Engineer: The binder covers a mostly helical surface on a Chitinophagaceae response regulator, where hydrophobic side chains lie among charged ones. The binder is a nanobody, numbered sequentially rather than by an antibody scheme.

Target: MLKYKKIVLVDDDADDRQIFDEILREIDPEAEVVNAENGLEMVAMLDKMPDDQLPDMIILDQNMPKMTGKESLVFLKESPRYKSISTIVYSTYQVKDFYQECLELGAQDVVAKPDTIQAYREMIEQFLVAH

Starting nanobody: QVQLVESGGGLVQAGGSLRLSCAASGITFSDEDFGWYRQAPGKERELVAGIFANVPPPYYADSVKGRFTISRDNAKNTVYLQMNSLKPEDTAVYYCAAYILGSGLETYWGQGTQVTVSS

Structure prediction before any mutation:
């Protein structure tokens, strides 16, 4: 069972979004997952949600062309309305300074972006599944 | 039907200023969020600035922070982009975008307005 009721995934790659959606449906068919293709679309979407409809978790891909995961994180954590939403950043590669910087900005965690379906499942089970 | 019409582009010398306008129709303007994008020849369209109806300050790309200001006039259903201290690398077609929430988030685009900055 997922520990979050509503998750927003921000990733510009449709294949990544599809894999994520498929695994989440296997684990919890009733969880709500909403997708955005970049940070600006994410913010526009959140702006239109009532407070009681805001997501419990936002997952940010760092490697987005129109607004990076880190830029999106800064925007979220500087906003009083959004700063309490749990946020995870994933990236295809990590440098120590990037990891530490995102944690200091308020990310719950920074993780390596999975490159296989099994790796996606392991990440989801580690961070999104209640134990 | 949603329509976005950009205007105010033109030729300007480096260091000059231009103000772009985006007139919107077919939407409830005061509820909606908008962005300005630009596309130089041979390059991908890039986000320049975003403005939101209800939430935090506008977003600006690093390349334009301090030089560009996005604003809105709800009475005129118009979004503006004030561009100051223009550089040759700001040369592009500028597009207005509207983000409309239906069953999902949909993005509507204008036709674009050309901005050319000569050195």
């Amino acid at each position: 069972m997922l520990k979050y009721k509503k998750i927003v995934l921000v990733d510009d790659d449709a294949d990544d979004r599809q894999i994520f959606d498929e695994i989440l449906r296997e684990i919890d068919p009733e969880a709500e997952v909403v997708n955005a293709e970049n940070g600006l679309e994410m913010v526009a979407m959140l702006d239109k949600m009532p407070d009681d409809q805001l997501p419990d978790m936002i997952i940010l891909d760092q490697n987005m062309p129109k607004m990076t995961g880190k830029e999106s994180l800064v925007f979220l954590k500087e906003s009083p309305r959004y700063k309490s939403i749990s946020t995870i950043v994933y990236s295809t590669y990590q440098v120590k300074d990037f990891y530490q910087e995102c944690l200091e900005l308020g990310a719950q965690d920074v993780v390596a972006k999975p490159d296989t379906i099994q790796a996606y499942r392991e990440m989801i089970e580690q961070f999104l599944v209640a134990h | 039907q949603v329509q976005l019409v950009e205007s105010g582009g033109g030729l300007v010398q480096a260091g000059g200023s231009l103000r772009l306008s985006c007139a919107a129709s077919g939407i409830t303007f005061s509820d909606e969020d908008f962005g300005w994008y630009r596309q130089a020849p041979g390059k991908e369209r890039e986000l320049v600035a975003g403005i939101f109806a209800n939430v935090p300050p506008p977003y600006y790309a690093d390349s334009v922070k301090g030089r560009f200001t996005i604003s809105r006039d709800n009475a005129k259903n118009t979004v503006y982009l004030q561009m100051n201290s223009l550089k040759p690398e700001d040369t592009a077609v500028y597009y207005c975008a509207a983000y409309i929430l239906g069953s999902g988030l949909e993005t509507y685009w204008g036709q674009g307005t050309q901005v050319t900055v000569s050195s």

Analyst: Its CDR2 faces the target's Val43, Asp47, Phe75 and Tyr82, while CDR1 and CDR3 approach Ala44 and Lys48, and framework residues reach Leu40 and Lys66. Every structure and outcome here is computed, with no assay behind it.

Engineer: Is changing the binder's Phe52 to Asp a predicted improvement or a regression?

Analyst: A large regression, with no reliable placement on the target. Phe52, in CDR2, rests against the target's Leu40, Val43, Ala44 and Phe75. A short, charged side chain probably cannot cover that hydrophobic patch.

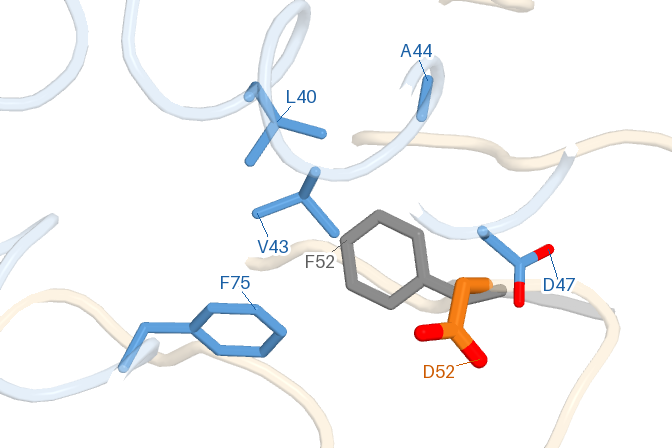
Phe52 to Asp near the target's Leu40, Val43 and Phe75, with the old side chain gray, the new one orange and target residues blue. Throughout, dashed lines are the polar contacts of just the one model drawn; the text goes by what most predictions agree on, which may be fewer bonds.

Engineer: A colleague thinks Tyr99 to Pro, in CDR3, binds more poorly than the running best. Is that the prediction?

Analyst: Yes, far more poorly, and its position becomes uncertain. Tyr99 touches the target's Leu40 and Ala44, and its backbone hydrogen-bonds to Lys48. Proline removes the aromatic ring and constrains the backbone, and either could matter.

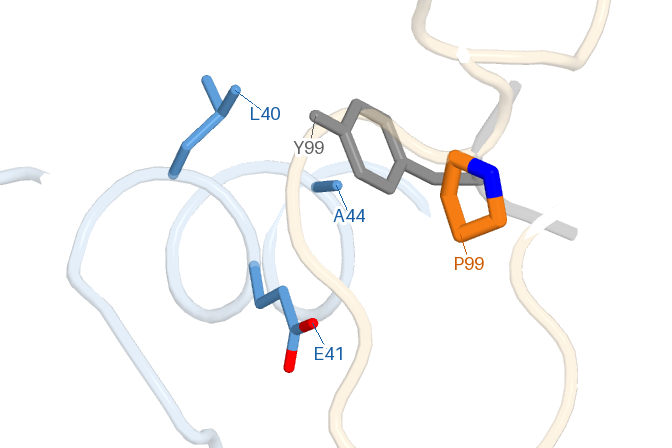
Tyr99 to Pro, laid onto the earlier design's pose, with the target's Leu40, Glu41 and Ala44.

Engineer: Does Phe52 to Leu leave predicted binding unchanged?

Analyst: No, it goes down, and the mutant has no dependable pose. Leucine is hydrophobic too, so spanning the target's patch from Leu40 to Phe75 seems to take the ring's size or flat shape as well.

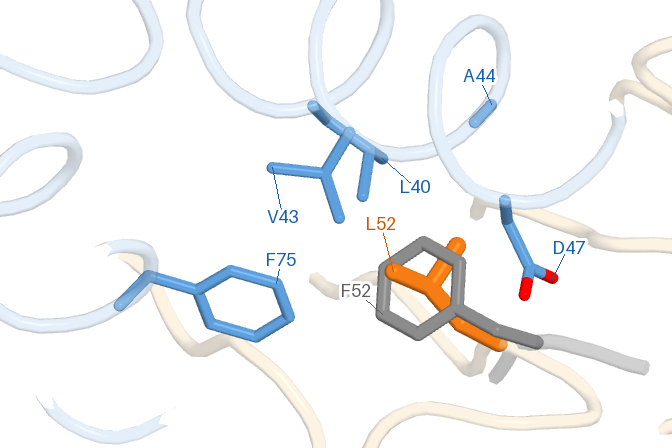
Phe52 to Leu, with the target's Leu40, Val43, Ala44 and Phe75.

Engineer: Is Val55 to Thr, in CDR2, a modelled gain or loss?

Analyst: A gain, and it becomes the running best. Valine only lies against the target's Asp47 and Tyr82. Threonine hydrogen-bonds to both, adds a backbone bond to Asp47, and rests against Phe75 and Tyr82. The binder's Asn54 also gains a bond to Asp47's backbone, though Leu47 and Leu105 of the binder lose some contact. A hydroxyl on a valine-like shape appears to suit this partly polar spot.

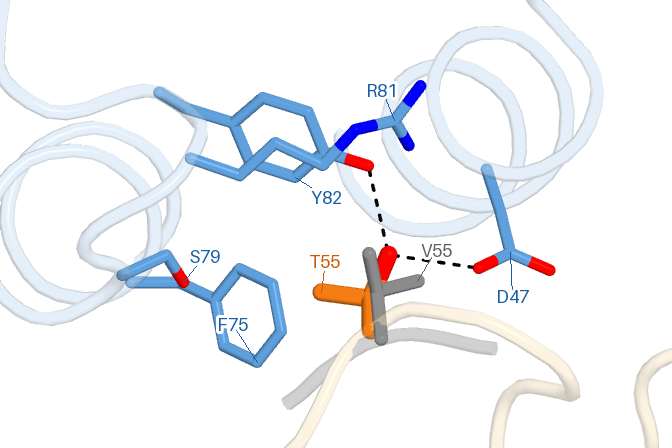
Val55 to Thr, with the target's Asp47, Phe75 and Tyr82.

Engineer: My colleague expects Asp33 to Gln, in CDR1, to weaken binding. Does the prediction agree?

Analyst: Yes, by a wide margin, leaving no trustworthy pose. Asp33 sits against the target's like-charged Asp47, but also forms a salt bridge with Lys48. Neutral glutamine would remove both repulsion and attraction, and the attraction apparently matters more.

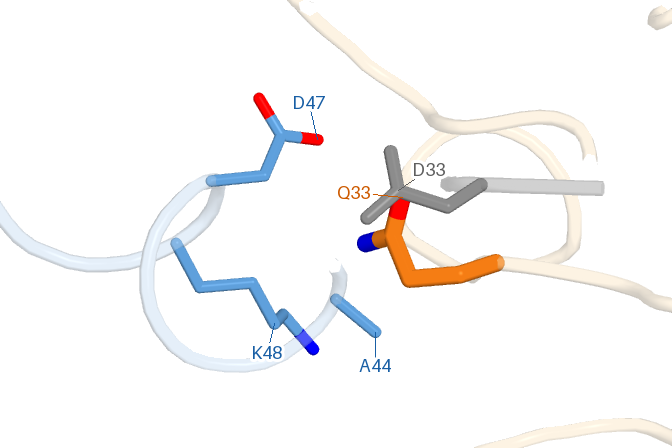
Asp33 to Gln, with the target's Ala44, Asp47 and Lys48.

Engineer: Is computed binding the same after Leu105 to Gly?

Analyst: No, it falls sharply, and the binder has no settled position. Leu105, in CDR3, leans on the target's Glu41 and Ala44. Glycine offers no side chain to cover them and may also loosen the loop.

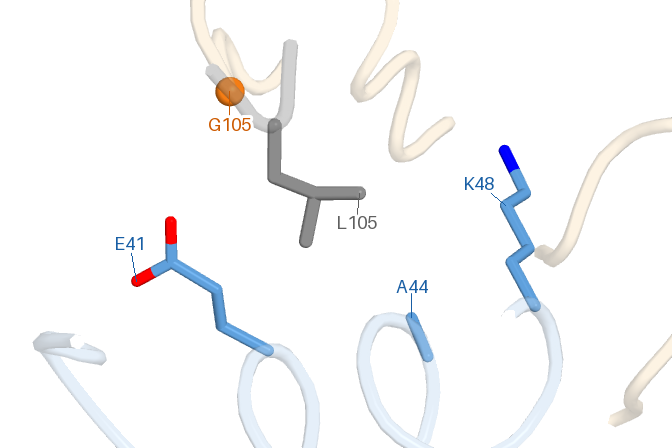
Leu105 to Gly, with the target's Glu41, Ala44 and Lys48.

Engineer: Are Asn54 to Val and Thr55 to Val together a predicted improvement or a regression?

Analyst: A large regression, without a credible pose. Both original CDR2 residues hydrogen-bond to the target's Asp47, and Thr55 also to Tyr82. Valine side chains cannot form such bonds, which is a plausible cause, but this mutant does not separate the two changes.

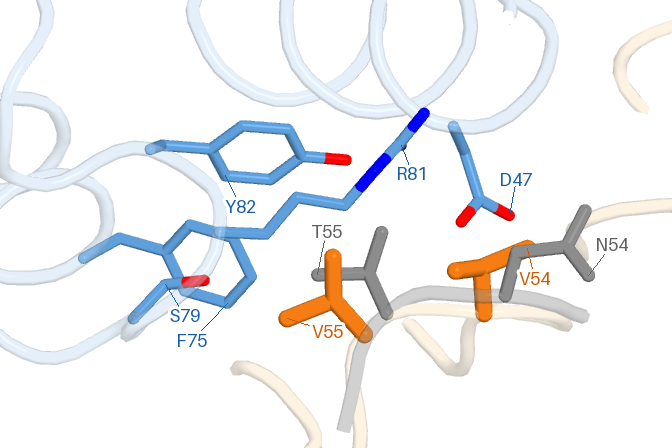
Asn54 to Val and Thr55 to Val, with the target's Asp47, Phe75 and Tyr82.

Engineer: Would Tyr99 to Phe be modelled as binding more poorly, as my colleague thinks?

Analyst: No, more strongly, so it joins Thr55 in the running best. Either ring touches the target's Leu40, and the differences lie elsewhere. The binder's Leu101 reaches Met45, and Leu105 gains contact with Leu40 and a backbone hydrogen bond to Glu41, while Asp33 and Tyr37 lose some contact. Dropping the hydroxyl while keeping the ring may let CDR3 settle better.

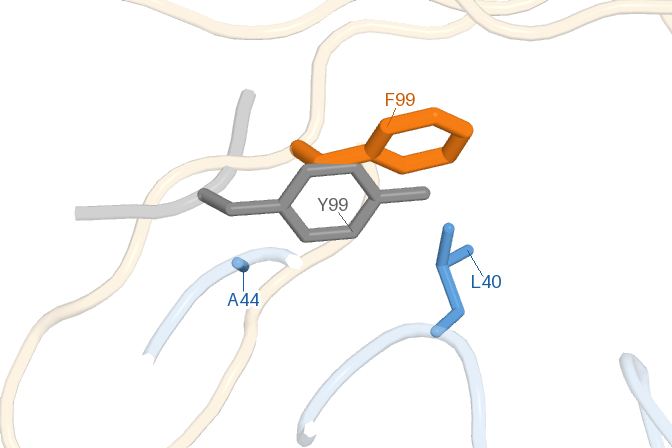
Tyr99 to Phe, with the target's Leu40 and Ala44.

Engineer: Do Thr55 to Val and Gly104 to Arg leave predicted binding unchanged?

Analyst: No, it drops steeply, and the docking becomes unreliable. Valine gives up the hydroxyl that bonds to the target's Asp47 and Tyr82. Gly104, in CDR3, only grazes the target's Glu41, and arginine could crowd or reshape the loop despite its complementary charge. Either change may contribute.

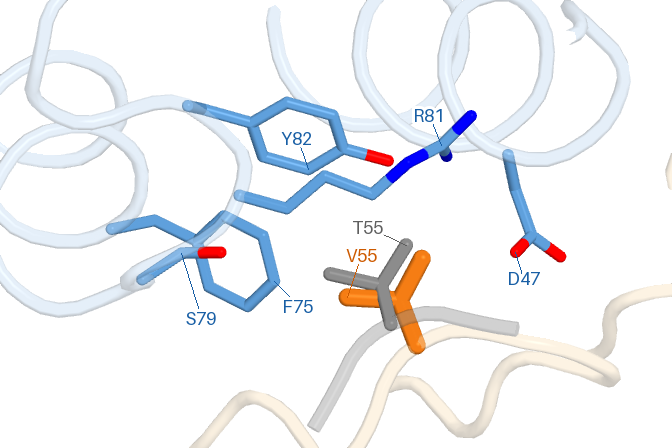
Thr55 to Val, with the target's Asp47, Phe75 and Tyr82.

Engineer: Is Asn54 to Arg a computed step forward or back?

Analyst: A step back. Arginine keeps the hydrogen bonds to the target's Asp47, lies against it and adds a salt bridge, while the binder's Leu105 loses touch with Leu40. These contacts do not readily explain the decline, but they show that an extra salt bridge need not help.

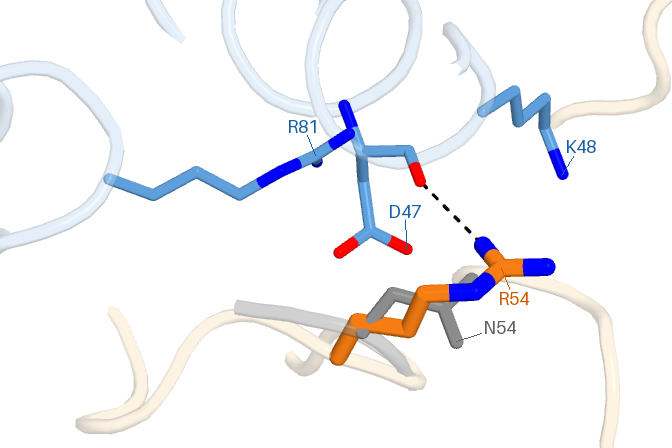
Asn54 to Arg, with the target's Asp47, Lys48 and Arg81.

Engineer: My colleague suspects that Thr55 to Ser with Gly104 to Lys binds more poorly. Is that predicted?

Analyst: Yes, much more poorly. Serine only brushes the target's Asp47 and Tyr82, losing threonine's hydrogen bonds, and Lys104 finds no lasting partner. The binder's Asp33 and Tyr37 gain contacts, but CDR3 loses some with the target's Leu40, Glu41 and Met45. Threonine's methyl may help position its hydroxyl, though the lysine could equally be responsible.

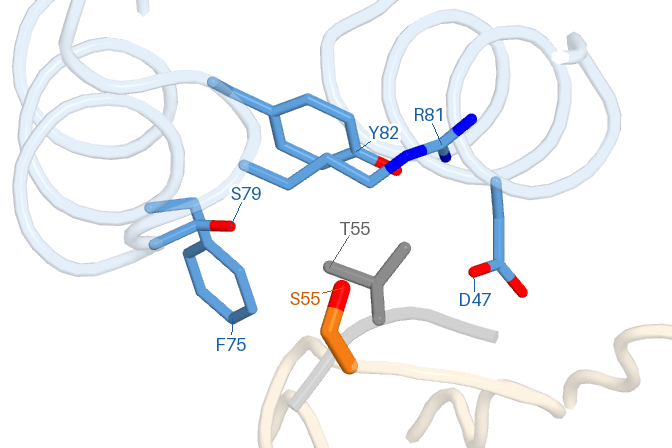
Thr55 to Ser, with the target's Asp47, Phe75 and Tyr82.

Engineer: Does modelled binding stay level with Asp33 to Glu and Pro57 to Leu?

Analyst: No, it goes up, and both changes enter the running best. In the preceding design, Asp33 merely sits near the target's Asp47. The longer glutamate, though still near that like charge, lies against Ala44, Asp47 and Lys48 and forms a salt bridge with Lys48. In CDR2, Leu57 settles against the target's Phe75 and Glu78, which proline hardly reaches. The framework gains contacts too, while the binder's Asp31, Leu101 and Leu105 lose some. Added reach plausibly helps, but neither change can be credited alone.

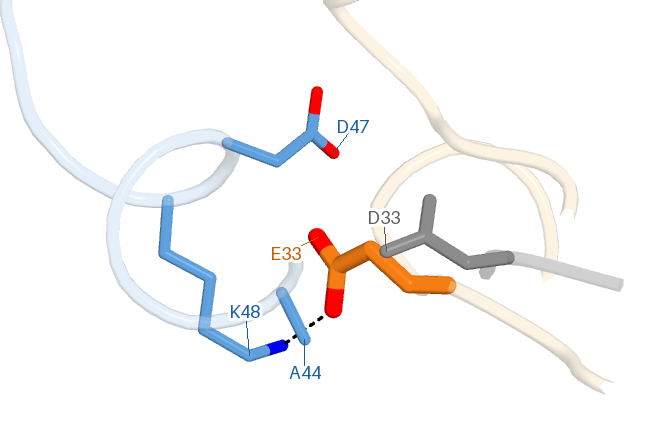
Asp33 to Glu, with the target's Ala44, Asp47 and Lys48.

Engineer: Is Leu105 to Asn a predicted improvement or a regression?

Analyst: A regression. Leu105 now lies across the target's Glu41, Met45 and Lys48, whereas asparagine just hydrogen-bonds to Glu41. Contacts elsewhere shift both ways. As with glycine, the likely cost is lost hydrophobic coverage, which the polar bond does not appear to repay.

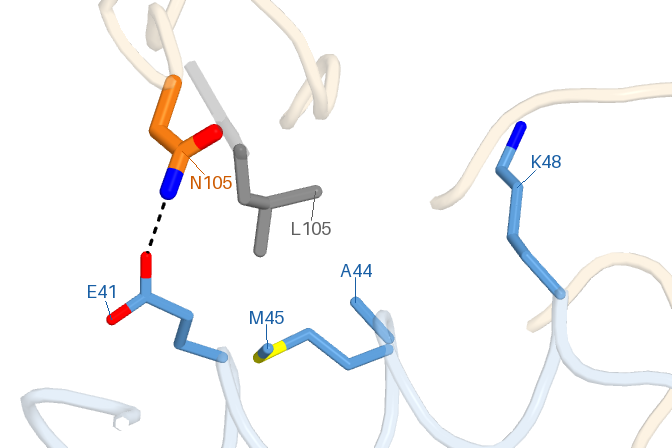
Leu105 to Asn, with the target's Glu41, Met45 and Lys48.

Engineer: Does the prediction support my colleague's view that Leu57 to Ile with Leu101 to Phe weakens binding?

Analyst: Yes, greatly. Isoleucine only skims the target's Phe75 and Glu78, where leucine makes solid contact. In CDR3, Phe101 reaches the target's Ala44 and Met45 as well as Lys48, but the binder's Phe99 loses its Ala44 contact and backbone bond to Lys48, and Leu105 leaves Met45. The ring may displace its neighbors, or isoleucine's branching may fit poorly; the pairing leaves that open.

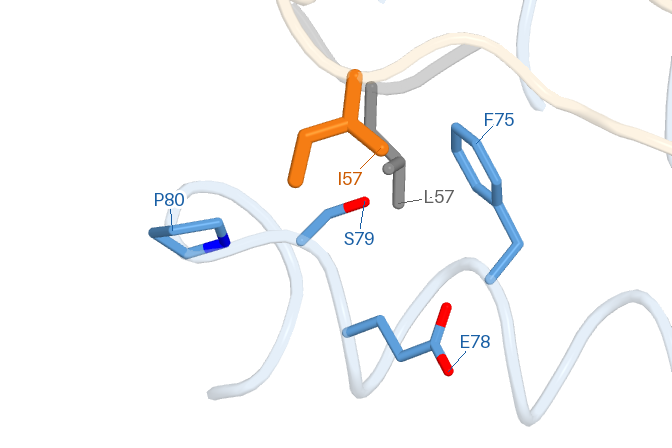
Leu57 to Ile, with the target's Phe75, Glu78, Ser79 and Pro80.

Engineer: Does Phe52 to Lys leave expected binding unchanged?

Analyst: No, it goes far down, with no convincing pose. Here Phe52 touches the target's Leu40, Val43, Asp47 and Phe75. Lysine could in principle pair with Asp47, but like aspartate and leucine it lacks the ring this patch seems to need.

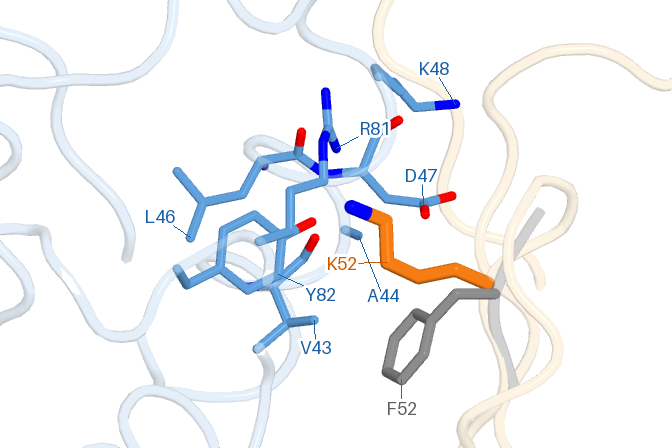
Phe52 to Lys, laid onto the earlier design's pose, with the target's Val43, Ala44 and Asp47.

Engineer: Is Tyr59 to Trp, in CDR2, a computed improvement or a regression?

Analyst: Neither; it performs about on par, and the running best keeps tyrosine. Both rings rest against the target's Met67 and Phe75, and tryptophan also reaches Glu71. There seems to be room for a larger ring, with little reward.

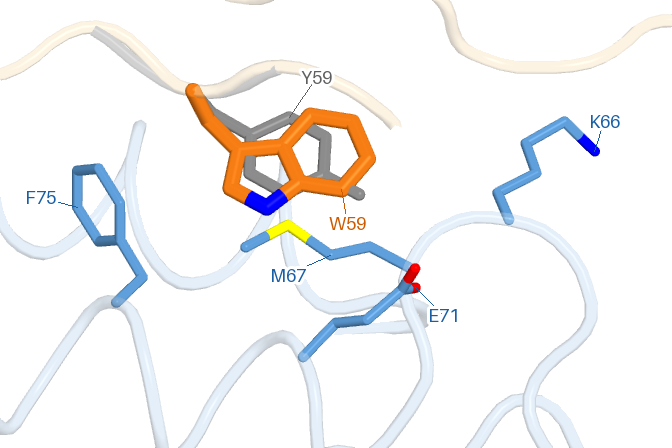
Tyr59 to Trp, with the target's Met67, Glu71 and Phe75.

Engineer: Which design is best overall?

Analyst: The one carrying Asp33 to Glu, Val55 to Thr, Pro57 to Leu and Tyr99 to Phe. It is predicted to bind far better than the start, with a confidently modelled interface.

Final nanobody: QVQLVESGGGLVQAGGSLRLSCAASGITFSDEEFGWYRQAPGKERELVAGIFANTPLPYYADSVKGRFTISRDNAKNTVYLQMNSLKPEDTAVYYCAAFILGSGLETYWGQGTQVTVSS

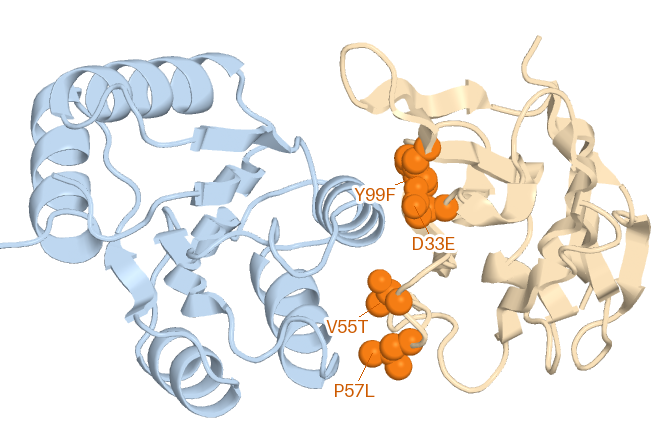
The final complex, with the target pale blue, the binder pale orange and side chains that differ from the start as orange spheres.

Engineer: What does this target want from a binder?

Analyst: The predictions favor hydrophobic coverage with well-placed polar groups beside it. On the binder, that means Phe52 over the target's Leu40, Val43 and Phe75, Phe99 against Leu40 and Ala44, and Leu105 across Glu41 and Met45. Position 59 accepts tyrosine or tryptophan. Around the target's Asp47 and Tyr82, they favor hydrogen bonds from the binder's Asn54 and Thr55. They also favor an acid at binder position 33 facing the target's Lys48, with Glu33 and Leu57 supported only as a pair.

They argue against losing the ring at 52 or 99, neutralizing 33, putting arginine at 54, or making 105 tiny or polar. Valine at 54, serine at 55, isoleucine at 57, phenylalanine at 101 and basic residues at 104 appear only in weaker double mutants, so their individual costs remain uncertain.